# Redesigning a minibinder against a MarR family regulator

The binder covers a mostly helical surface of a MarR family DNA-binding transcriptional regulator from the Terrabacteria group. The surface runs from a loop near the target's N terminus, along a helix bearing aromatic residues, alanines and arginines, to a short turn and a nearby helix with basic side chains.

Target sequence: MEQQNDSARTEQYNAPTAGLRYPVSFSIFALARSHRALAGQMLRDIGLFPGQEIMLLQLWDNDGQSQQSLGRTIGVDHSTVAKSVKRLEESGLVTRTRSPEDGRVTLVWLTEAGRNLEAKVNIIWKELEQITVNGLTESERKQIESLAYRISSSIDSVNKEN

Starting 80-residue binder: MSEEDREEFQEFIEEAAEKIAKFVSKMGGELSDSDILFIAQNQVETFVYNNGGLPIDQEEMDEKTEELKELIKKKLKELQ

In silico complex, binder last:
């Protein structure tokens, strides 16, 4: 029995083999997944399910915006954002009203409970930022911002042409 | 999850498997099981994140991930 080989294969079994062939693309996927997982755990500790913090961030910045605007900002379709907002409302964090300007438009408003979460979520984001950059030099922190912007801009340019 | 949520999740799984299998087939179908698992994990996690407040635990996410992985493999065989 080759126990050392079994242990090595177990450790390699969890790593995607395409990552060795396409290292930049898979590094981006792995980075985003790790960051999202930690953020999700920290937010779950204060009672938020994944994705709710992003909607609340938009509302803390611009309370009373339309459900459609929220959907566009977070990149999800109308039916998806409607369900997500409904879950926030059921949790007591927002309310919904019809726009007096256009009855087809739903406006989303923070409750007092929804506003009170802002301080807790801001503390989490500050802590997450510190964890994210802790192992990086000041130069490396600036480089990752710049490289991420350059890469996303290049990809967005291709997506816009298609 | 509500019955509507489960139906929507299933629709997502079917659509994602179809798109991924077609993409992988274009690449010559050389992705390993671990590559397909990684892709499925990312797709399920993204769906859950984008459907904010979906009441799903990690065990159920793992089940959906395995379901998507297997459906990708099945559709890859259908494209051969």

All structures and binding outcomes here are computer predictions, not measurements. Each round makes one or more swaps in the parent, the best design so far, and is compared with it.

## Round 1: E45F

Binder E45, in helix 2, packs against target R33 and forms a salt bridge with it. With phenylalanine here, predicted affinity is about the same, and the parent stays.

The ring lies against target R36 instead. Arginine can pair with an acid or offer its long, flat side chain to an aromatic ring, and in this setting the two arrangements seem to be of similar value.

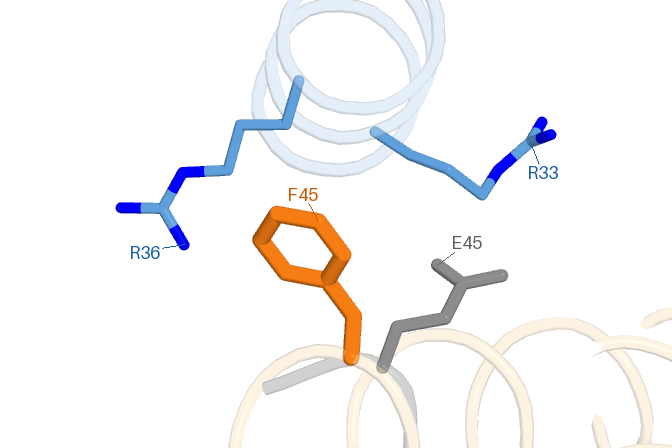
E45F beside target R33 and R36, with the old side chain in gray, the new one in orange and target residues in blue. Here and below, any dashes link polar atoms that lie close in one sampled model; the discussion ignores those that don't recur across predictions.

## Round 2: E8Q

In binder helix 1, E8 makes a salt bridge with target K83. The glutamine variant ranks about level with the parent and is not kept.

Q8 still rests against K83, although it has no charge. A neutral side chain of similar size apparently serves as well here.

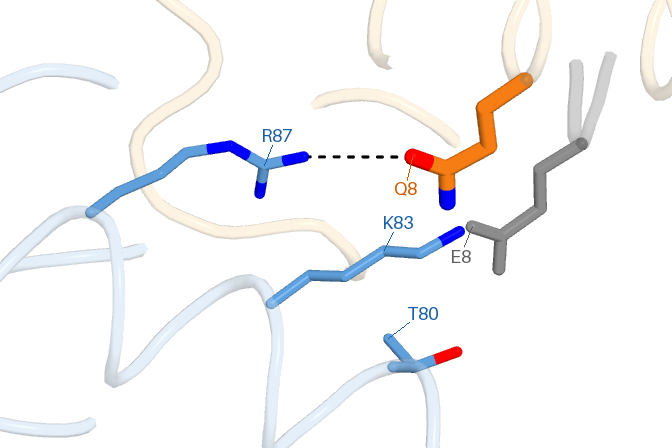
E8Q with target T80, K83 and R87.

## Round 3: Y49W

Binder Y49, late in helix 2, packs against target R36, P50, G51 and I54 and hydrogen bonds to target E53. The tryptophan variant is predicted to bind better and becomes the parent.

W49 keeps R36 and P50 and trades the other contacts for target A39, G40 and L43. Alanine and glycine leave room on a helix surface, and the broader ring probably covers this patch well enough to outweigh the lost hydrogen bond. Nearby, binder P55 replaces L54 against target R87, and binder N50 leaves target V76.

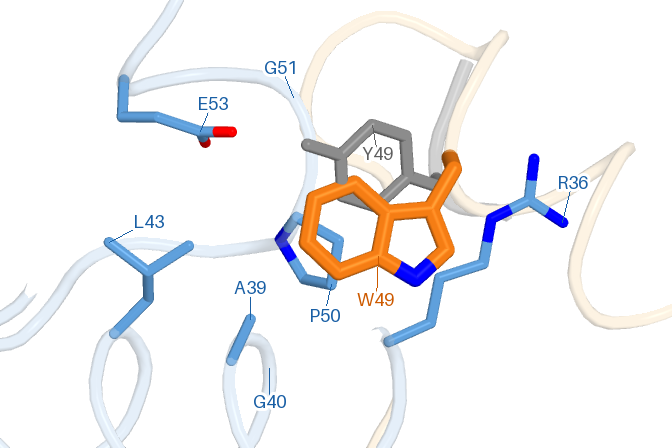
Y49W among target R36, A39, G40, L43, P50, G51 and E53.

## Round 4: F38L

Earlier in binder helix 2, F38 touches target P16, F26, F29 and A30. Predicted affinity rises with leucine, and the swap is carried forward.

L38 gives up P16, holds the rest and adds target R33. Binder D35 and I39 now pack against target F26, and binder M27 reaches target Y22. The smaller side chain may let its neighbors settle closer, so fit seems to matter more than bulk on this hydrophobic patch.

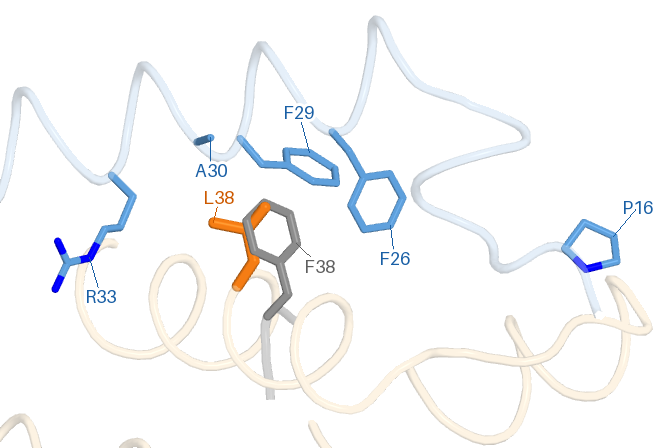
F38L with target P16, F26, F29, A30 and R33.

## Round 5: D5A

Binder D5, in helix 1, forms a salt bridge with target R87. With alanine, predicted affinity falls sharply, so the aspartate stays.

A5 makes no lasting contact with the target. Binder P55 also leaves R87, with L54 taking its place, and binder N42 loses a hydrogen bond to the backbone of target F29. The salt bridge probably anchors helix 1 and helps position the rest of the binder.

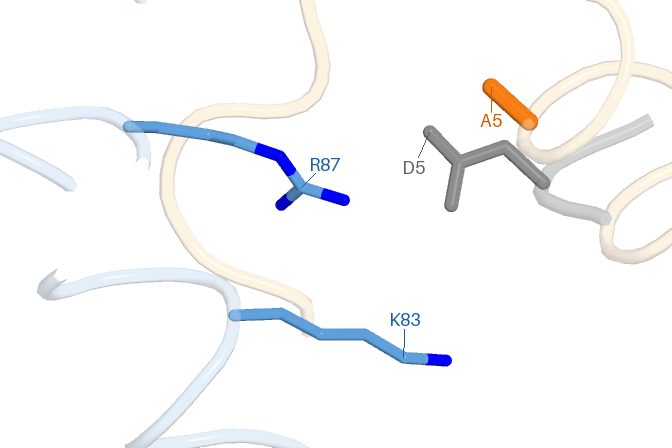
D5A near target K83 and R87.

## Round 6: G29M

G29, in the loop between binder helices 1 and 2, only grazes target R21. The methionine variant ranks better and is the new parent.

M29 packs against target Y22, taking over from binder M27, and binder E30 gains contact with target T17. Methionine's flexible, nonpolar side chain suits an aromatic face and likely covers surface that glycine cannot reach.

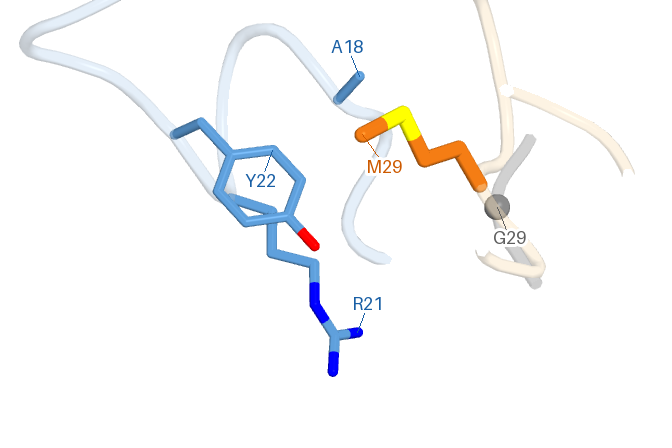
G29M with target A18, R21 and Y22.

## Round 7: E45F

Binder E45 still forms its salt bridge with target R33, but the parent now carries W49, L38 and M29. This time phenylalanine increases predicted affinity, and it is kept.

F45 packs against target R33, R36 and A37, a wider footprint than in round 1. Binder W49, a helical turn away, gains target E53 and loses G40. The intervening swaps may have seated helix 2 so that the ring fits between the arginines. A swap that is neutral in one background can help in another.

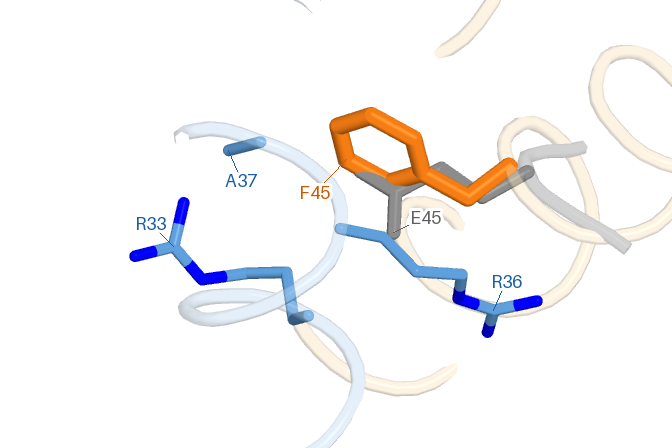
E45F with target R33, R36 and A37.

## Round 8: S34A

Binder S34, near the start of helix 2, has no persistent contact with the target. Alanine leaves predicted affinity essentially unchanged, and the parent stands.

A34 also stays off the target, although neighboring binder D35 gains packing against target A18. Alanine generally favors helices, but that brings no evident benefit here.

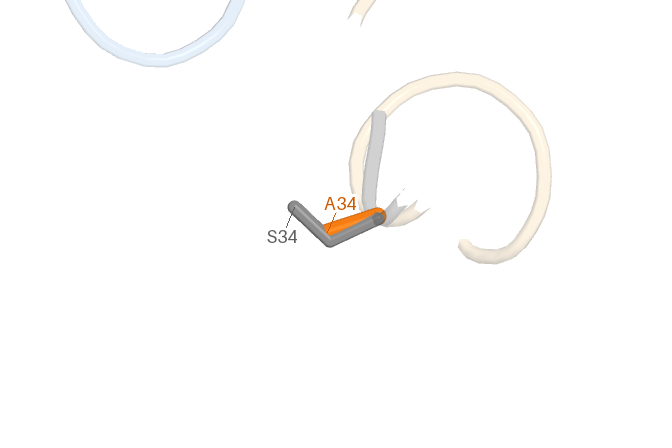
S34A, with no target residue close enough to be drawn.

## Round 9: S32N/D35A/Q43A

Binder loop residue S32 rests against target T17. In helix 2, D35 hydrogen bonds to the backbone of target A18 and G19 and packs against target F26, while Q43 has no regular partner. The combined variant is predicted to bind far worse and is dropped.

N32 hardly reaches T17, A35 keeps only F26, and A43 remains out of contact. Binder E30 also loses its packing on T17 and its backbone hydrogen bond with A18, so the hold on the target's N-terminal loop largely disappears. Losing the aspartate, which can accept hydrogen bonds from backbone amides, is a plausible cause, but the swaps are not tested separately.

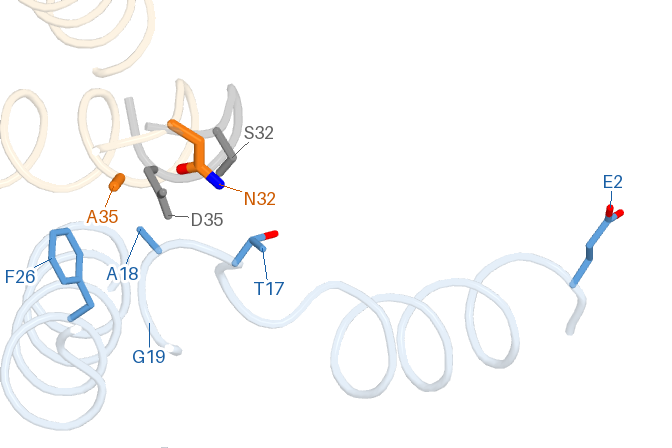
D35A and S32N with target E2, T17, A18, G19 and F26.

## Round 10: N50K

At the end of binder helix 2, N50 makes only glancing contact with target T80. Predicted affinity decreases with lysine, and the swap is discarded.

K50 reaches target V76, but binder W49 loses target A39, L43 and E53 while gaining I54. The longer side chain may pull the tryptophan from its seat, and its positive charge may be unwelcome on so basic a surface.

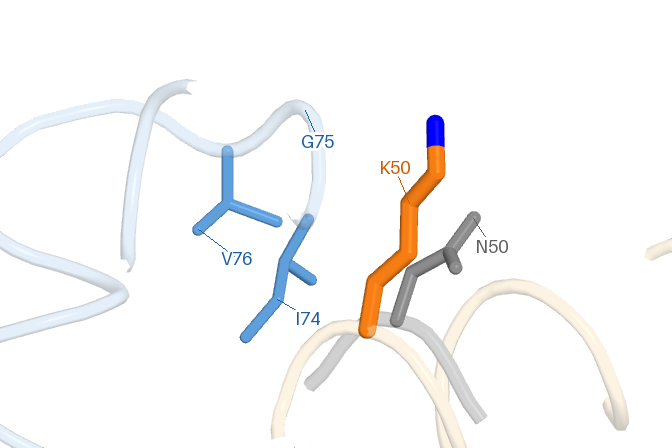
N50K with target I74, G75 and V76.

## Round 11: L71M

L71, in binder helix 3, has no stable contact with the target. The methionine variant ranks about the same, so leucine remains.

M71 is also away from the interface, and one nonpolar side chain probably just substitutes for another. Binder W49 again leaves target L43 for I54, here without a penalty, a caution against reading much into small shifts.

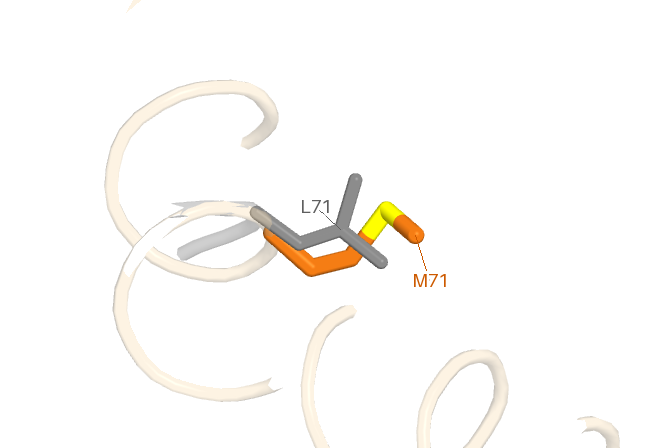
L71M, with no target residue near enough to be shown.

## Round 12: E8D/Q41E/T46D

Binder E8 pairs with target K83, while in helix 2 Q41 packs against target R33 and T46 hydrogen bonds to target R36. Together the swaps make little difference to predicted affinity, and none is carried forward.

D8 keeps the salt bridge to K83, and E41 and D46 form new ones with R33 and R36. Meanwhile binder F45 loses R33, and W49 loses target L43 but regains G40. The added charge pairs may be offset by disturbed packing, or by the cost of stripping water from charged groups.

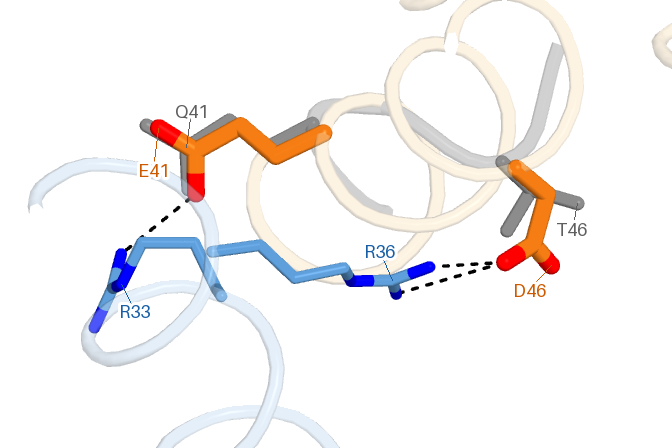
Q41E and T46D with target R33 and R36.

## Round 13: T46D/D57S/M61I

Binder T46 hydrogen bonds to target R36. D57, in the binder's second loop, and M61, in helix 3, both just brush target R44. This variant is predicted to bind better and becomes the parent with all three swaps.

D46 forms a salt bridge with R36, S57 has no consistent contact, and I61 still only brushes R44. Binder D35, L38 and W49 gain packing on target A18, F26 and G40, respectively, while W49 loses E53. No swap can be credited alone, and since T46D was also in the neutral round 12, the contacts do not clearly explain the gain.

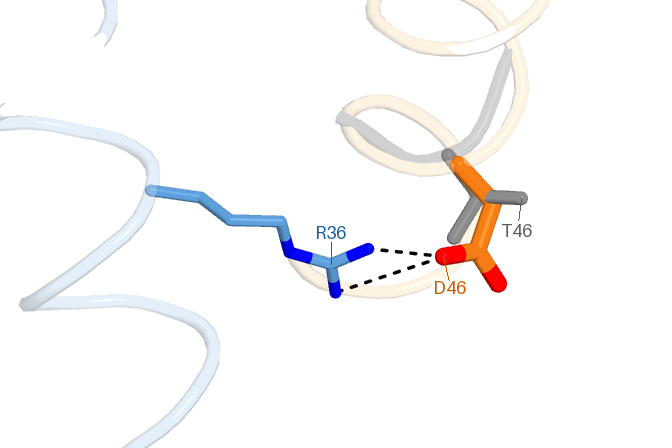
T46D beside target R36.

## Round 14: I56R

Binder I56, in the second loop, lightly touches target R44 and F49. The arginine variant ranks far worse, and isoleucine is retained.

R56 packs against target F49, but binder W49 loses target G40 and L43, and binder D35 loses its packing on target A18. A long, positive side chain near the target's arginines may be repelled, or may reshape a loop that isoleucine supports.

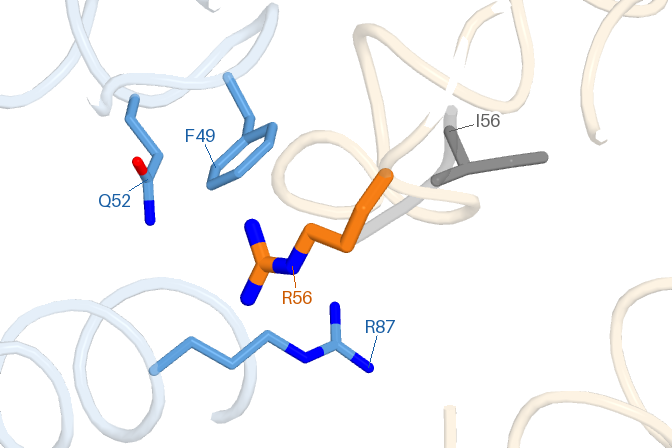
I56R with target F49, Q52 and R87.

## Round 15: D46S

Binder D46 holds a salt bridge with target R36. With serine, predicted affinity holds roughly steady, and the parent is unchanged.

S46 scarcely contacts R36, and binder D35 no longer packs on target A18. The salt bridge therefore seems dispensable, which casts further doubt on it as the source of the gain in round 13.

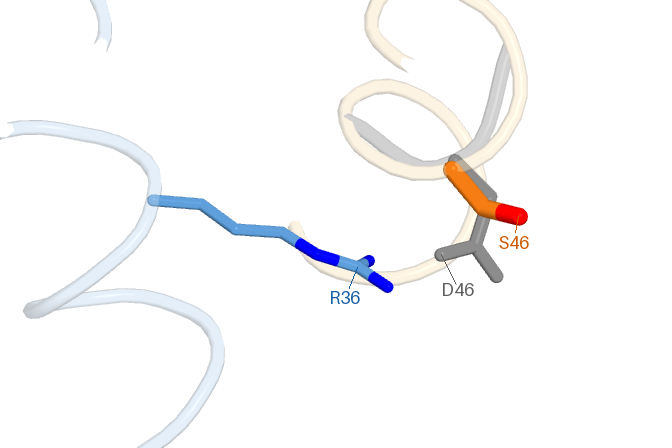
D46S beside target R36.

## The final design

The best design comes from round 13 and carries G29M/F38L/E45F/T46D/Y49W/D57S/M61I. It is predicted to bind far better than the starting binder, and its interface is modelled with confidence.

Final sequence: MSEEDREEFQEFIEEAAEKIAKFVSKMGMELSDSDILLIAQNQVFDFVWNNGGLPISQEEIDEKTEELKELIKKKLKELQ

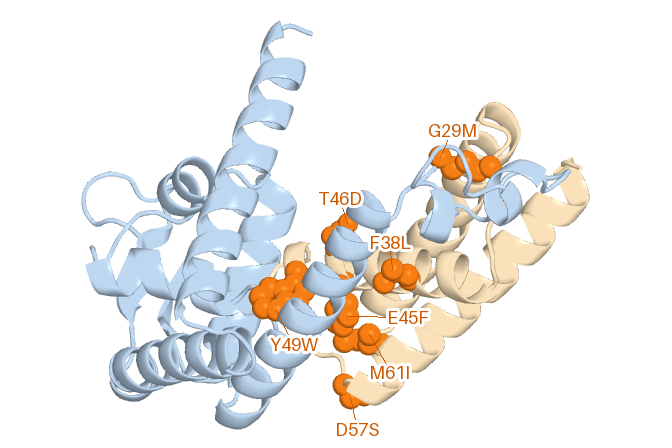
The final complex, with the target in pale blue, the binder in pale orange and side chains that differ from the start as orange spheres.

## What this target wants

The predictions favor well-fitted nonpolar side chains along binder helix 2. Leucine at 38 suits target F26, F29 and A30, and tryptophan at 49 covers the patch from target R36 to L43, along with P50. Phenylalanine at 45 lies across target R33, R36 and A37, though it helps only after other swaps are in place. In the binder's first loop, methionine at 29 is favored against target Y22.

At the edges, the predictions favor keeping binder D5 opposite target R87. They also favor keeping S32 and D35 against the target's T17 to G19 loop, although the evidence there comes from a combined swap. Other charge pairs appear optional: binder position 8 tolerates glutamine and 46 tolerates serine.

The changes to avoid are those that remove these polar anchors or put lysine at binder position 50 or arginine at 56. Both basic swaps make a new contact, yet both disturb the packing of binder W49 and lower predicted affinity.